The target is a MarR family winged helix-turn-helix transcriptional regulator from Bacillales.

Target sequence: MNPFDKYISTLLNQANTKIHTAVKNKIAPYQLAPEQSLILFVLRLEDGLTQKEIGELLGKDKANIARMAANLEEKGFIRREQDPESRRNLKLYLTPTGSKVYEEAYSVFEEYDALISNRLTPEELKQLKILLLKLMDF

Starting nanobody, numbered sequentially like the target: QVQLVESGGGLVQAEGSLRLSCLVSGDTLGFLLMGWYRQAPGKQREFVARIFWGGSEKYADSVRGRFTISKDNSKKTLYLQMGSLQPEDTAVYYCRLISYDAYWGQGTQVTVSS

A model of the two together, with the target as the first chain:
């Protein structure tokens, strides 16, 4: 019995916490937290985004992204450059080292995501994705 | 497989208006961001406008106030409403989608005559 399943928000938080902990443990050897790996994911697809833009994509404020970006830069996974069009914005770029570390961590993430997804039928998975996107569109 | 098909380009006189469309086909279920880029002859492709999945919009300084990006999720279509067009806006306009991967359209020509 789960006393929190009366409220959708509480149930979603519990599911997220279990999944996040599992992913964190799987990718820890690559010196990445799950949130940091999402920064690398986005930069792999669209390099040169500002910290503000990445914050918007990830639902994090700019200060939170700046703190994570500084850590990633210290590890050599990204570099930061001042945006020539806005002196207060830093653009983030993936380094060759960061790209390699991301690809290694990504394969572990995909393996784990497949294990979770196999708990659902293809139809259930498709419907779940649709419903989650609806909940996030507010 | 995801495909992006632009339409609505063409020849327009300065100060005119044009509306570009980008139809997204294939199974994406959603997106992280969508946007428009453009490339004038002999120049690098440059950012024009983007819309994040959360609905916020960003514009290049050169088009802010004249262009409006929007989306229609039910039609799986991204739009760029272009107003007050100038000859400097002449370019091939490309649709871009970021979801599970990154995608480009083939482009649509916009020509603004003086």
């Amino acid at each position: 019995m789960n006393p929190f399943d009366k409220y959708i928000s509480t149930l979603l938080n519990q599911a997220n916490t279990k999944i996040h902990t599992a992913v964190k443990n799987k990718i820890a050897p690559y010196q990445l937290a799950p949130e940091q790996s999402l920064i690398l994911f986005v930069l792999r697809l669209e390099d040169g985004l500002t910290q503000k833009e990445i914050g918007e994509l990830l639902g994090k404020d700019k200060a939170n992204i700046a703190r994570m970006a500084a850590n990633l830069e210290e590890k050599g996974f990204i570099r930061r450059e001042q945006d020539p069009e806005s002196r207060r914005n830093l653009k983030l770029y993936l380094t060759p080292t960061g790209s390699k570390v991301y690809e290694e961590a990504y394969s572990v993430f995909e393996e784990y995501d497949a294990l979770i997804s196999n708990r659902l039928t293809p139809e259930e998975l498709k419907q779940l994705k649709i419903l989650l996107l609806k909940l996030m569109d507010f | 497989q995801v495909q992006l098909v632009e339409s609505g380009g063409g020849l327009v006189q300065a100060e005119g208006s044009l509306r570009l469309s980008c139809l997204v086909s294939g199974d994406t279920l959603g997106f992280l961001l969508m946007g428009w880029y453009r490339q004038a002859p002999g120049k690098q492709r440059e950012f024009v406008a983007r819309i994040f999945w959360g609905g916020s919009e960003k514009y290049a300084d050169s088009v802010r106030g004249r262009f409006t990006i929007s989306k229609d999720n039910s039609k799986k279509t991204l739009y760029l409403q272009m107003g007050s067009l100038q000859p400097e806006d002449t370019a091939v306009y490309y649709c871009r989608l970021i979801s599970y991967d990154a995608y480009w359209g083939q482009g649509t020509q916009v020509t603004v005559s003086s």

Every structure and binding effect described here was predicted by computation, and none was measured.

## Mutant 1: F52L and I98V

With F52L in CDR2 and I98V in CDR3, the binder was expected to bind more tightly, and this mutant became the running best. Leucine kept the phenylalanine's packing against target E53 and L57 but not E56, while valine only grazed target L45, where isoleucine had packed. Binder L32 and L33 gained packing against target L45 and E46 respectively, although binder R50 and K58 lost salt bridges. The smaller side chains may have let the surfaces settle differently, but neither swap was tested alone.

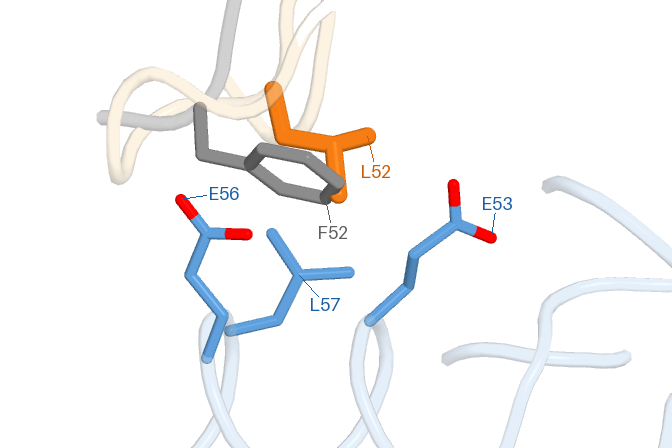
F52L beside target E53, E56 and L57, with the old side chain gray, the new one orange and the target's residues blue. Only one of the repeated predictions is pictured each time, with dashes for its possible hydrogen bonds; the text counts only contacts that most of the models share.

## Mutant 2: L32V, L52E and Y100G

Owing to L32V, L52E and Y100G, the predicted complex weakened sharply, and the swaps were dropped. Binder L32 had rested against target L45, Y100 had brushed it, and L52 had packed against target E53 and L57. The mutant could not be placed reliably. A glutamate near the acidic E53 and E56 plausibly caused repulsion, though the other swaps may have contributed.

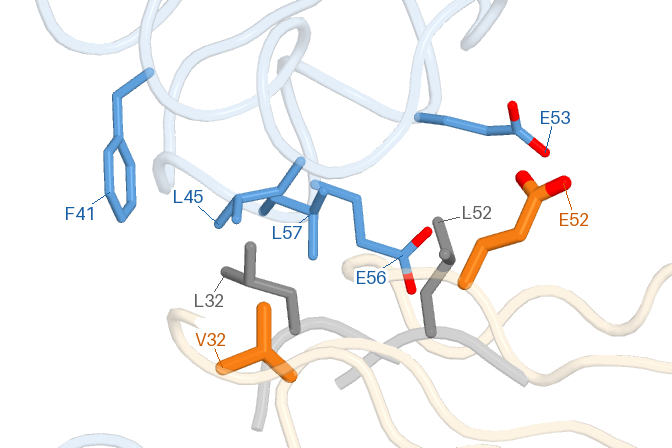
L52E and L32V laid onto the earlier design's pose, with target F41, L45, E53, E56 and L57.

## Mutant 3: K58S

For the K58S variant, predicted affinity rose, making it the running best. This CDR2 lysine, no longer paired with target E53, had been sitting near the target's positively charged K91. Serine removed that likely repulsion and formed a hydrogen bond with E53. Binder L33 and R50 also gained packing against target L49.

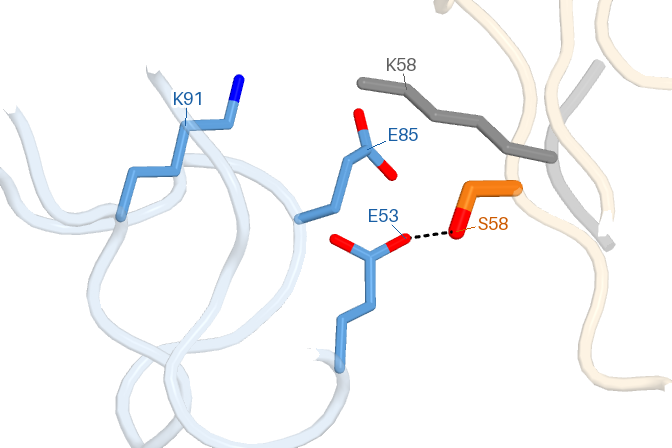
K58S with target E53, E85 and K91.

## Mutant 4: L33N, G54H and A102G

With L33N, G54H and A102G, the binder was expected to bind far less tightly, so none was kept. Binder L33 in CDR1 had packed against target E46 and L49, whereas G54 and A102 lay at the fringe. Losing the leucine's nonpolar surface was a reasonable suspect, but the mutant had no dependable pose to confirm it.

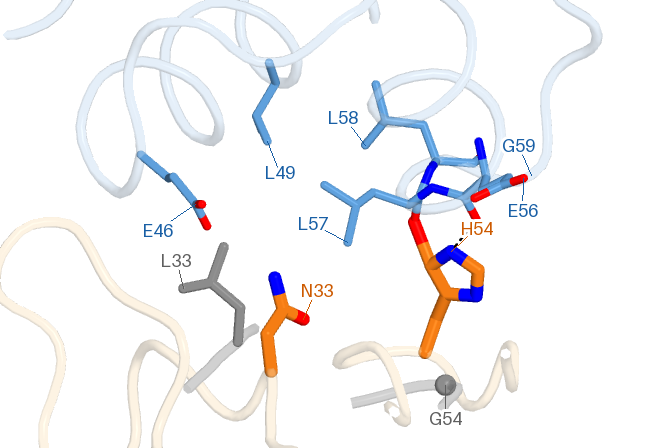
L33N and G54H with target E46, L49, E56 and L57.

## Mutant 5: G54K, R96K and D101E

Owing to G54K, R96K and D101E, the modelled complex strengthened, and all three swaps entered the running best. In CDR3, K96 preserved the arginine's salt bridge to target E46 and hydrogen bond to the backbone of target L45. Like their predecessors, binder K54 and E101 only skimmed target E56 and L45, respectively. Binder Y37 and R50 gained packing against E46, and L29 against target L133, while S58 lost its hydrogen bond. The gain could not be assigned to any one swap.

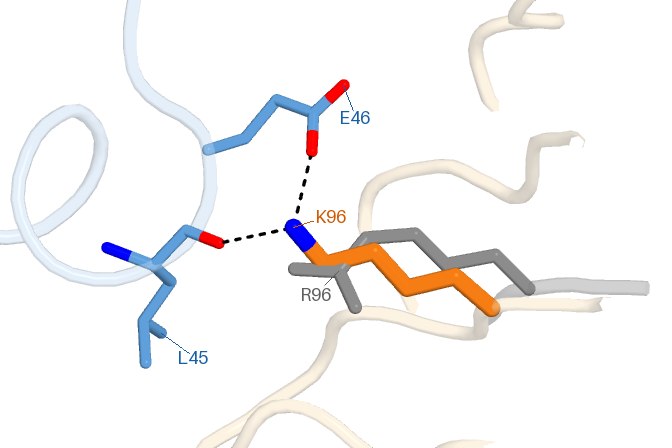
R96K with target L45 and E46.

## Mutant 6: L32Y and S56V

For the L32Y and S56V variant, computed affinity fell, and the running best stood. In CDR1, L32 had lightly touched target F41, V42 and L57, and tyrosine brushed only L57. In CDR2, valine replaced the serine's hydrogen bond to target E56 with packing. A carboxylate generally prefers a hydroxyl to a nonpolar neighbor, which may explain the loss, though the tyrosine's bulk could also have mattered.

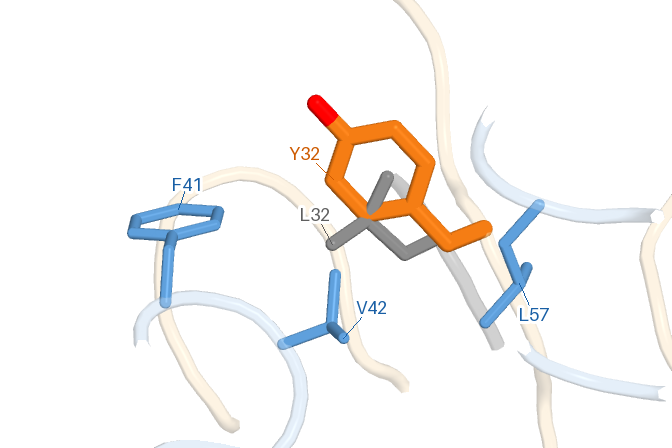
L32Y with target F41, V42 and L57.

## Mutant 7: W53N

With W53N, the binder was expected to bind about as tightly, and the swap was not adopted. The CDR2 tryptophan had only grazed target L57, and asparagine made no lasting contact. The large ring apparently contributed little in this pose.

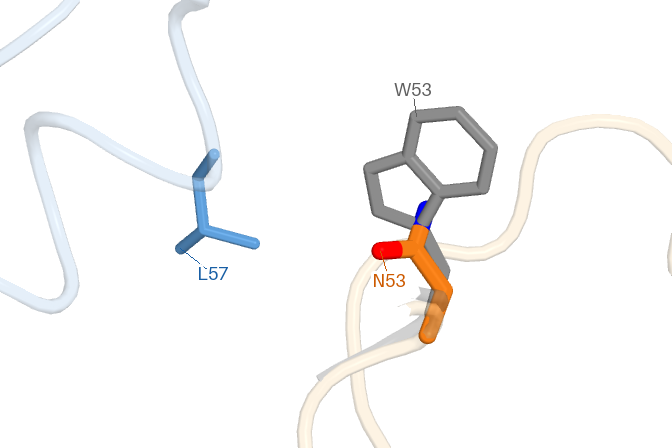
W53N with target L57.

## Mutant 8: W53L, S99W and A102W

Owing to W53L, S99W and A102W, the predicted complex weakened, and the mutant was set aside. Binder L53 lost touch with the target, as asparagine had without penalty. In CDR3, W99 brushed target L45 but no longer F41, and W102 packed against L45, which alanine had only skimmed. Binder L29 meanwhile lost its packing against target L133. The added bulk may have shifted the binder at the expense of that contact.

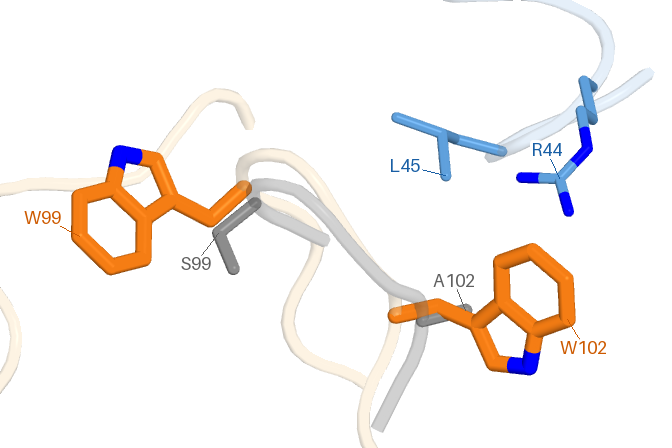
S99W and A102W with target R44 and L45.

## Mutant 9: F31V and S99R

For the F31V and S99R variant, predicted affinity stayed about level, and neither swap was carried forward. Binder position 31 had no stable target contact with either side chain. Arginine at binder position 99 kept the serine's glancing contact with target F41 and L45 and reached L133, but these nonpolar residues offered its charge no partner.

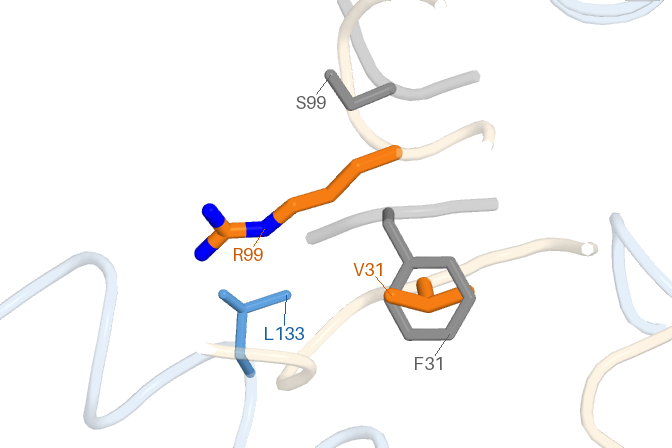
S99R and F31V with target L133.

## Mutant 10: R50N

With R50N, the binder was expected to bind far less tightly, so the arginine stayed. From CDR2, R50 had formed salt bridges with target E46 and E53 while packing against both and against L49. The shorter, neutral asparagine scarcely reached them. Because the swap came alone, it strongly suggested that this acidic patch needed a long, positively charged side chain.

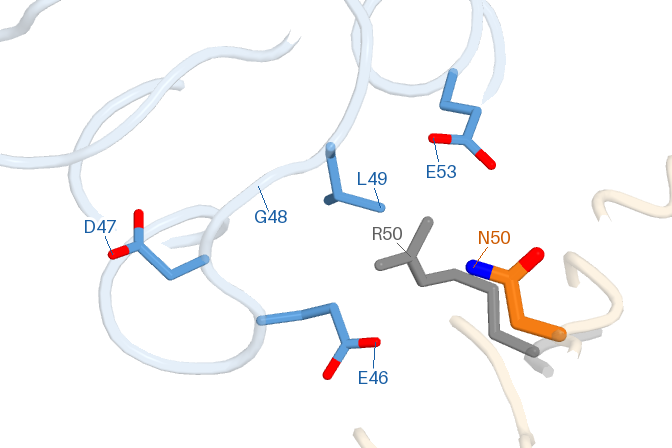
R50N with target E46, D47, G48, L49 and E53.

## Mutant 11: V98N

Owing to V98N, the modelled complex weakened, and valine was retained. Asparagine still packed against target L45 and added a hydrogen bond to target E46, but binder R50 lost its packing against target E53. Pressing a polar amide against a leucine may have cost more than the new bond returned.

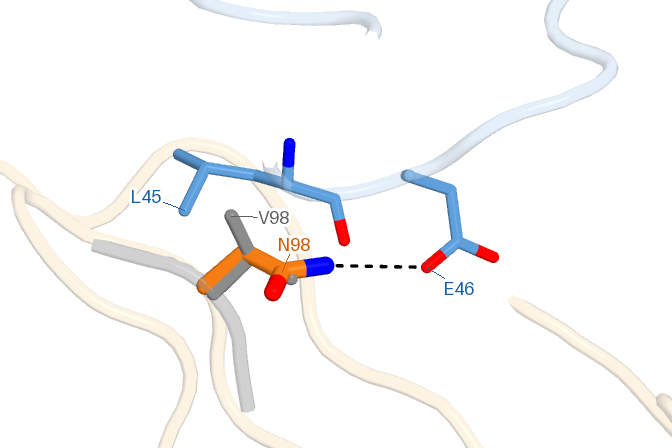
V98N with target L45 and E46.

## Mutant 12: Y100W

For the Y100W variant, computed affinity was essentially unchanged, and tyrosine remained. The CDR3 tyrosine had brushed target F41 and L45, while tryptophan packed against F41. The closer aromatic contact brought no evident benefit, for reasons the contacts did not reveal.

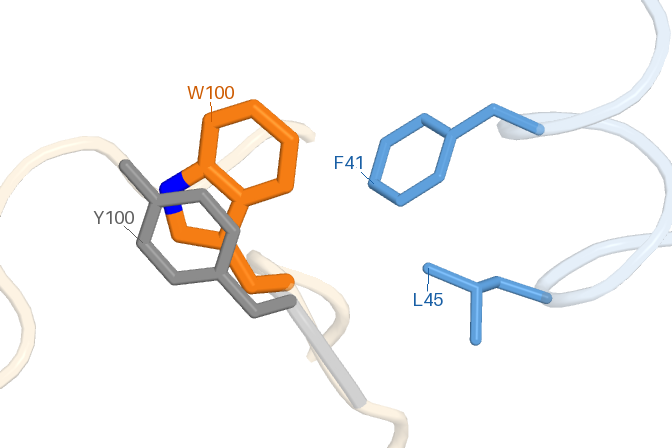
Y100W with target F41 and L45.

## Mutant 13: L32A

With L32A, the binder was expected to bind about as tightly, and the running best was unchanged. Alanine gave up the leucine's faint contacts with target F41 and V42 and still grazed L57. Those contacts therefore seemed dispensable.

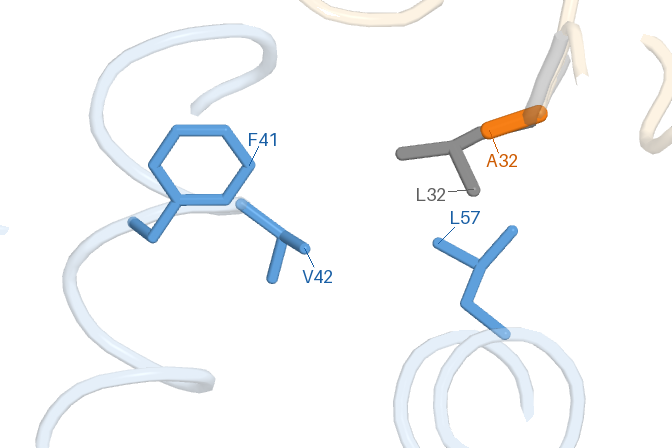
L32A with target F41, V42 and L57.

## Mutant 14: G30N, R50N and L52G

Owing to G30N, R50N and L52G, the predicted complex weakened greatly, with no trustworthy pose, and the swaps were discarded. Binder G30 had merely skimmed target L133, but R50 had carried salt bridges and L52 had packed against target E53, E56 and L57. R50N had already been very costly alone, so the other swaps' effects could not be read.

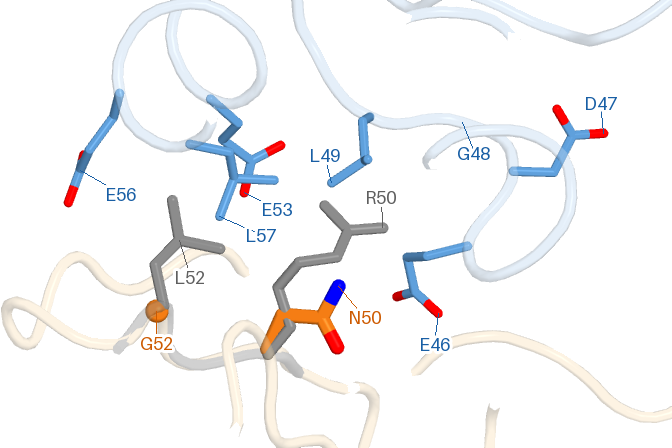
R50N and L52G laid onto the earlier design's pose, with target E46, L49, E53, E56 and L57.

## Mutant 15: L52N and Y100W

For the L52N and Y100W variant, predicted affinity fell, and it was not kept. Binder W100 again packed against target F41. Asparagine traded the leucine's packing against target E53, E56 and L57 for a hydrogen bond to E56. Since Y100W alone had been neutral, the lost nonpolar packing was the likelier cause.

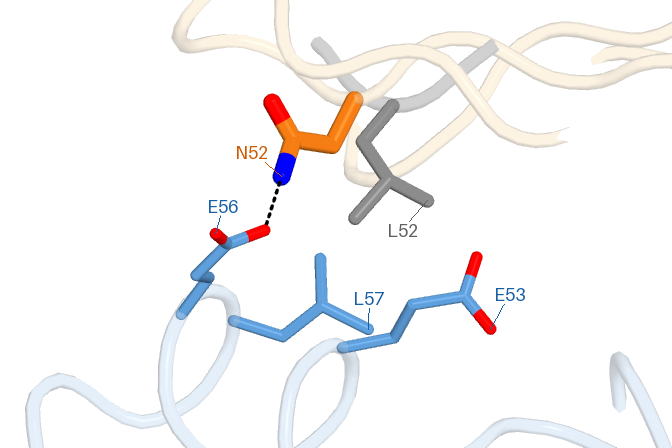
L52N with target E53, E56 and L57.

## What the target wants

The best design was mutant 5, carrying F52L, G54K, K58S, R96K, I98V and D101E. It was predicted to bind far better than the start, with moderate confidence in the modelled interface.

Final sequence: QVQLVESGGGLVQAEGSLRLSCLVSGDTLGFLLMGWYRQAPGKQREFVARILWKGSESYADSVRGRFTISKDNSKKTLYLQMGSLQPEDTAVYYCKLVSYEAYWGQGTQVTVSS

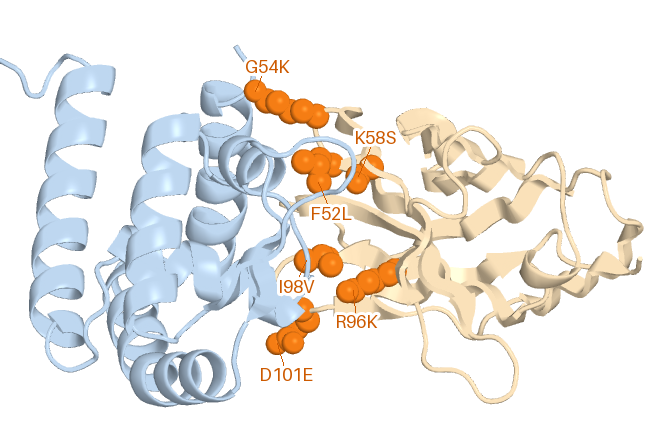
The whole final complex, with the target pale blue, the binder pale orange and the side chains that differ from the start as orange spheres.

The predictions favored positive charge facing the target's acidic patch, above all binder R50 bridging target E46 and E53. Binder K96 and Y37 also engaged E46, and the hydroxyl of S56 met target E56. Around these, the models favored medium-sized nonpolar side chains: binder L52 against target E53, E56 and L57, V98 against L45, and L33 against E46. Binder L29 on target K129, I130 and L133, and R64 paired with target E85, completed the interface but were never varied.

Binder positions 31, 32, 53 and 100 tolerated some swaps without predicted gain. The predictions argued against shortening and neutralizing R50, putting polar residues at binder positions 52 or 98 even for an extra hydrogen bond, and leaving a lysine at binder position 58 near target K91. Less certainly, they also disfavored loading CDR3 with several bulky rings.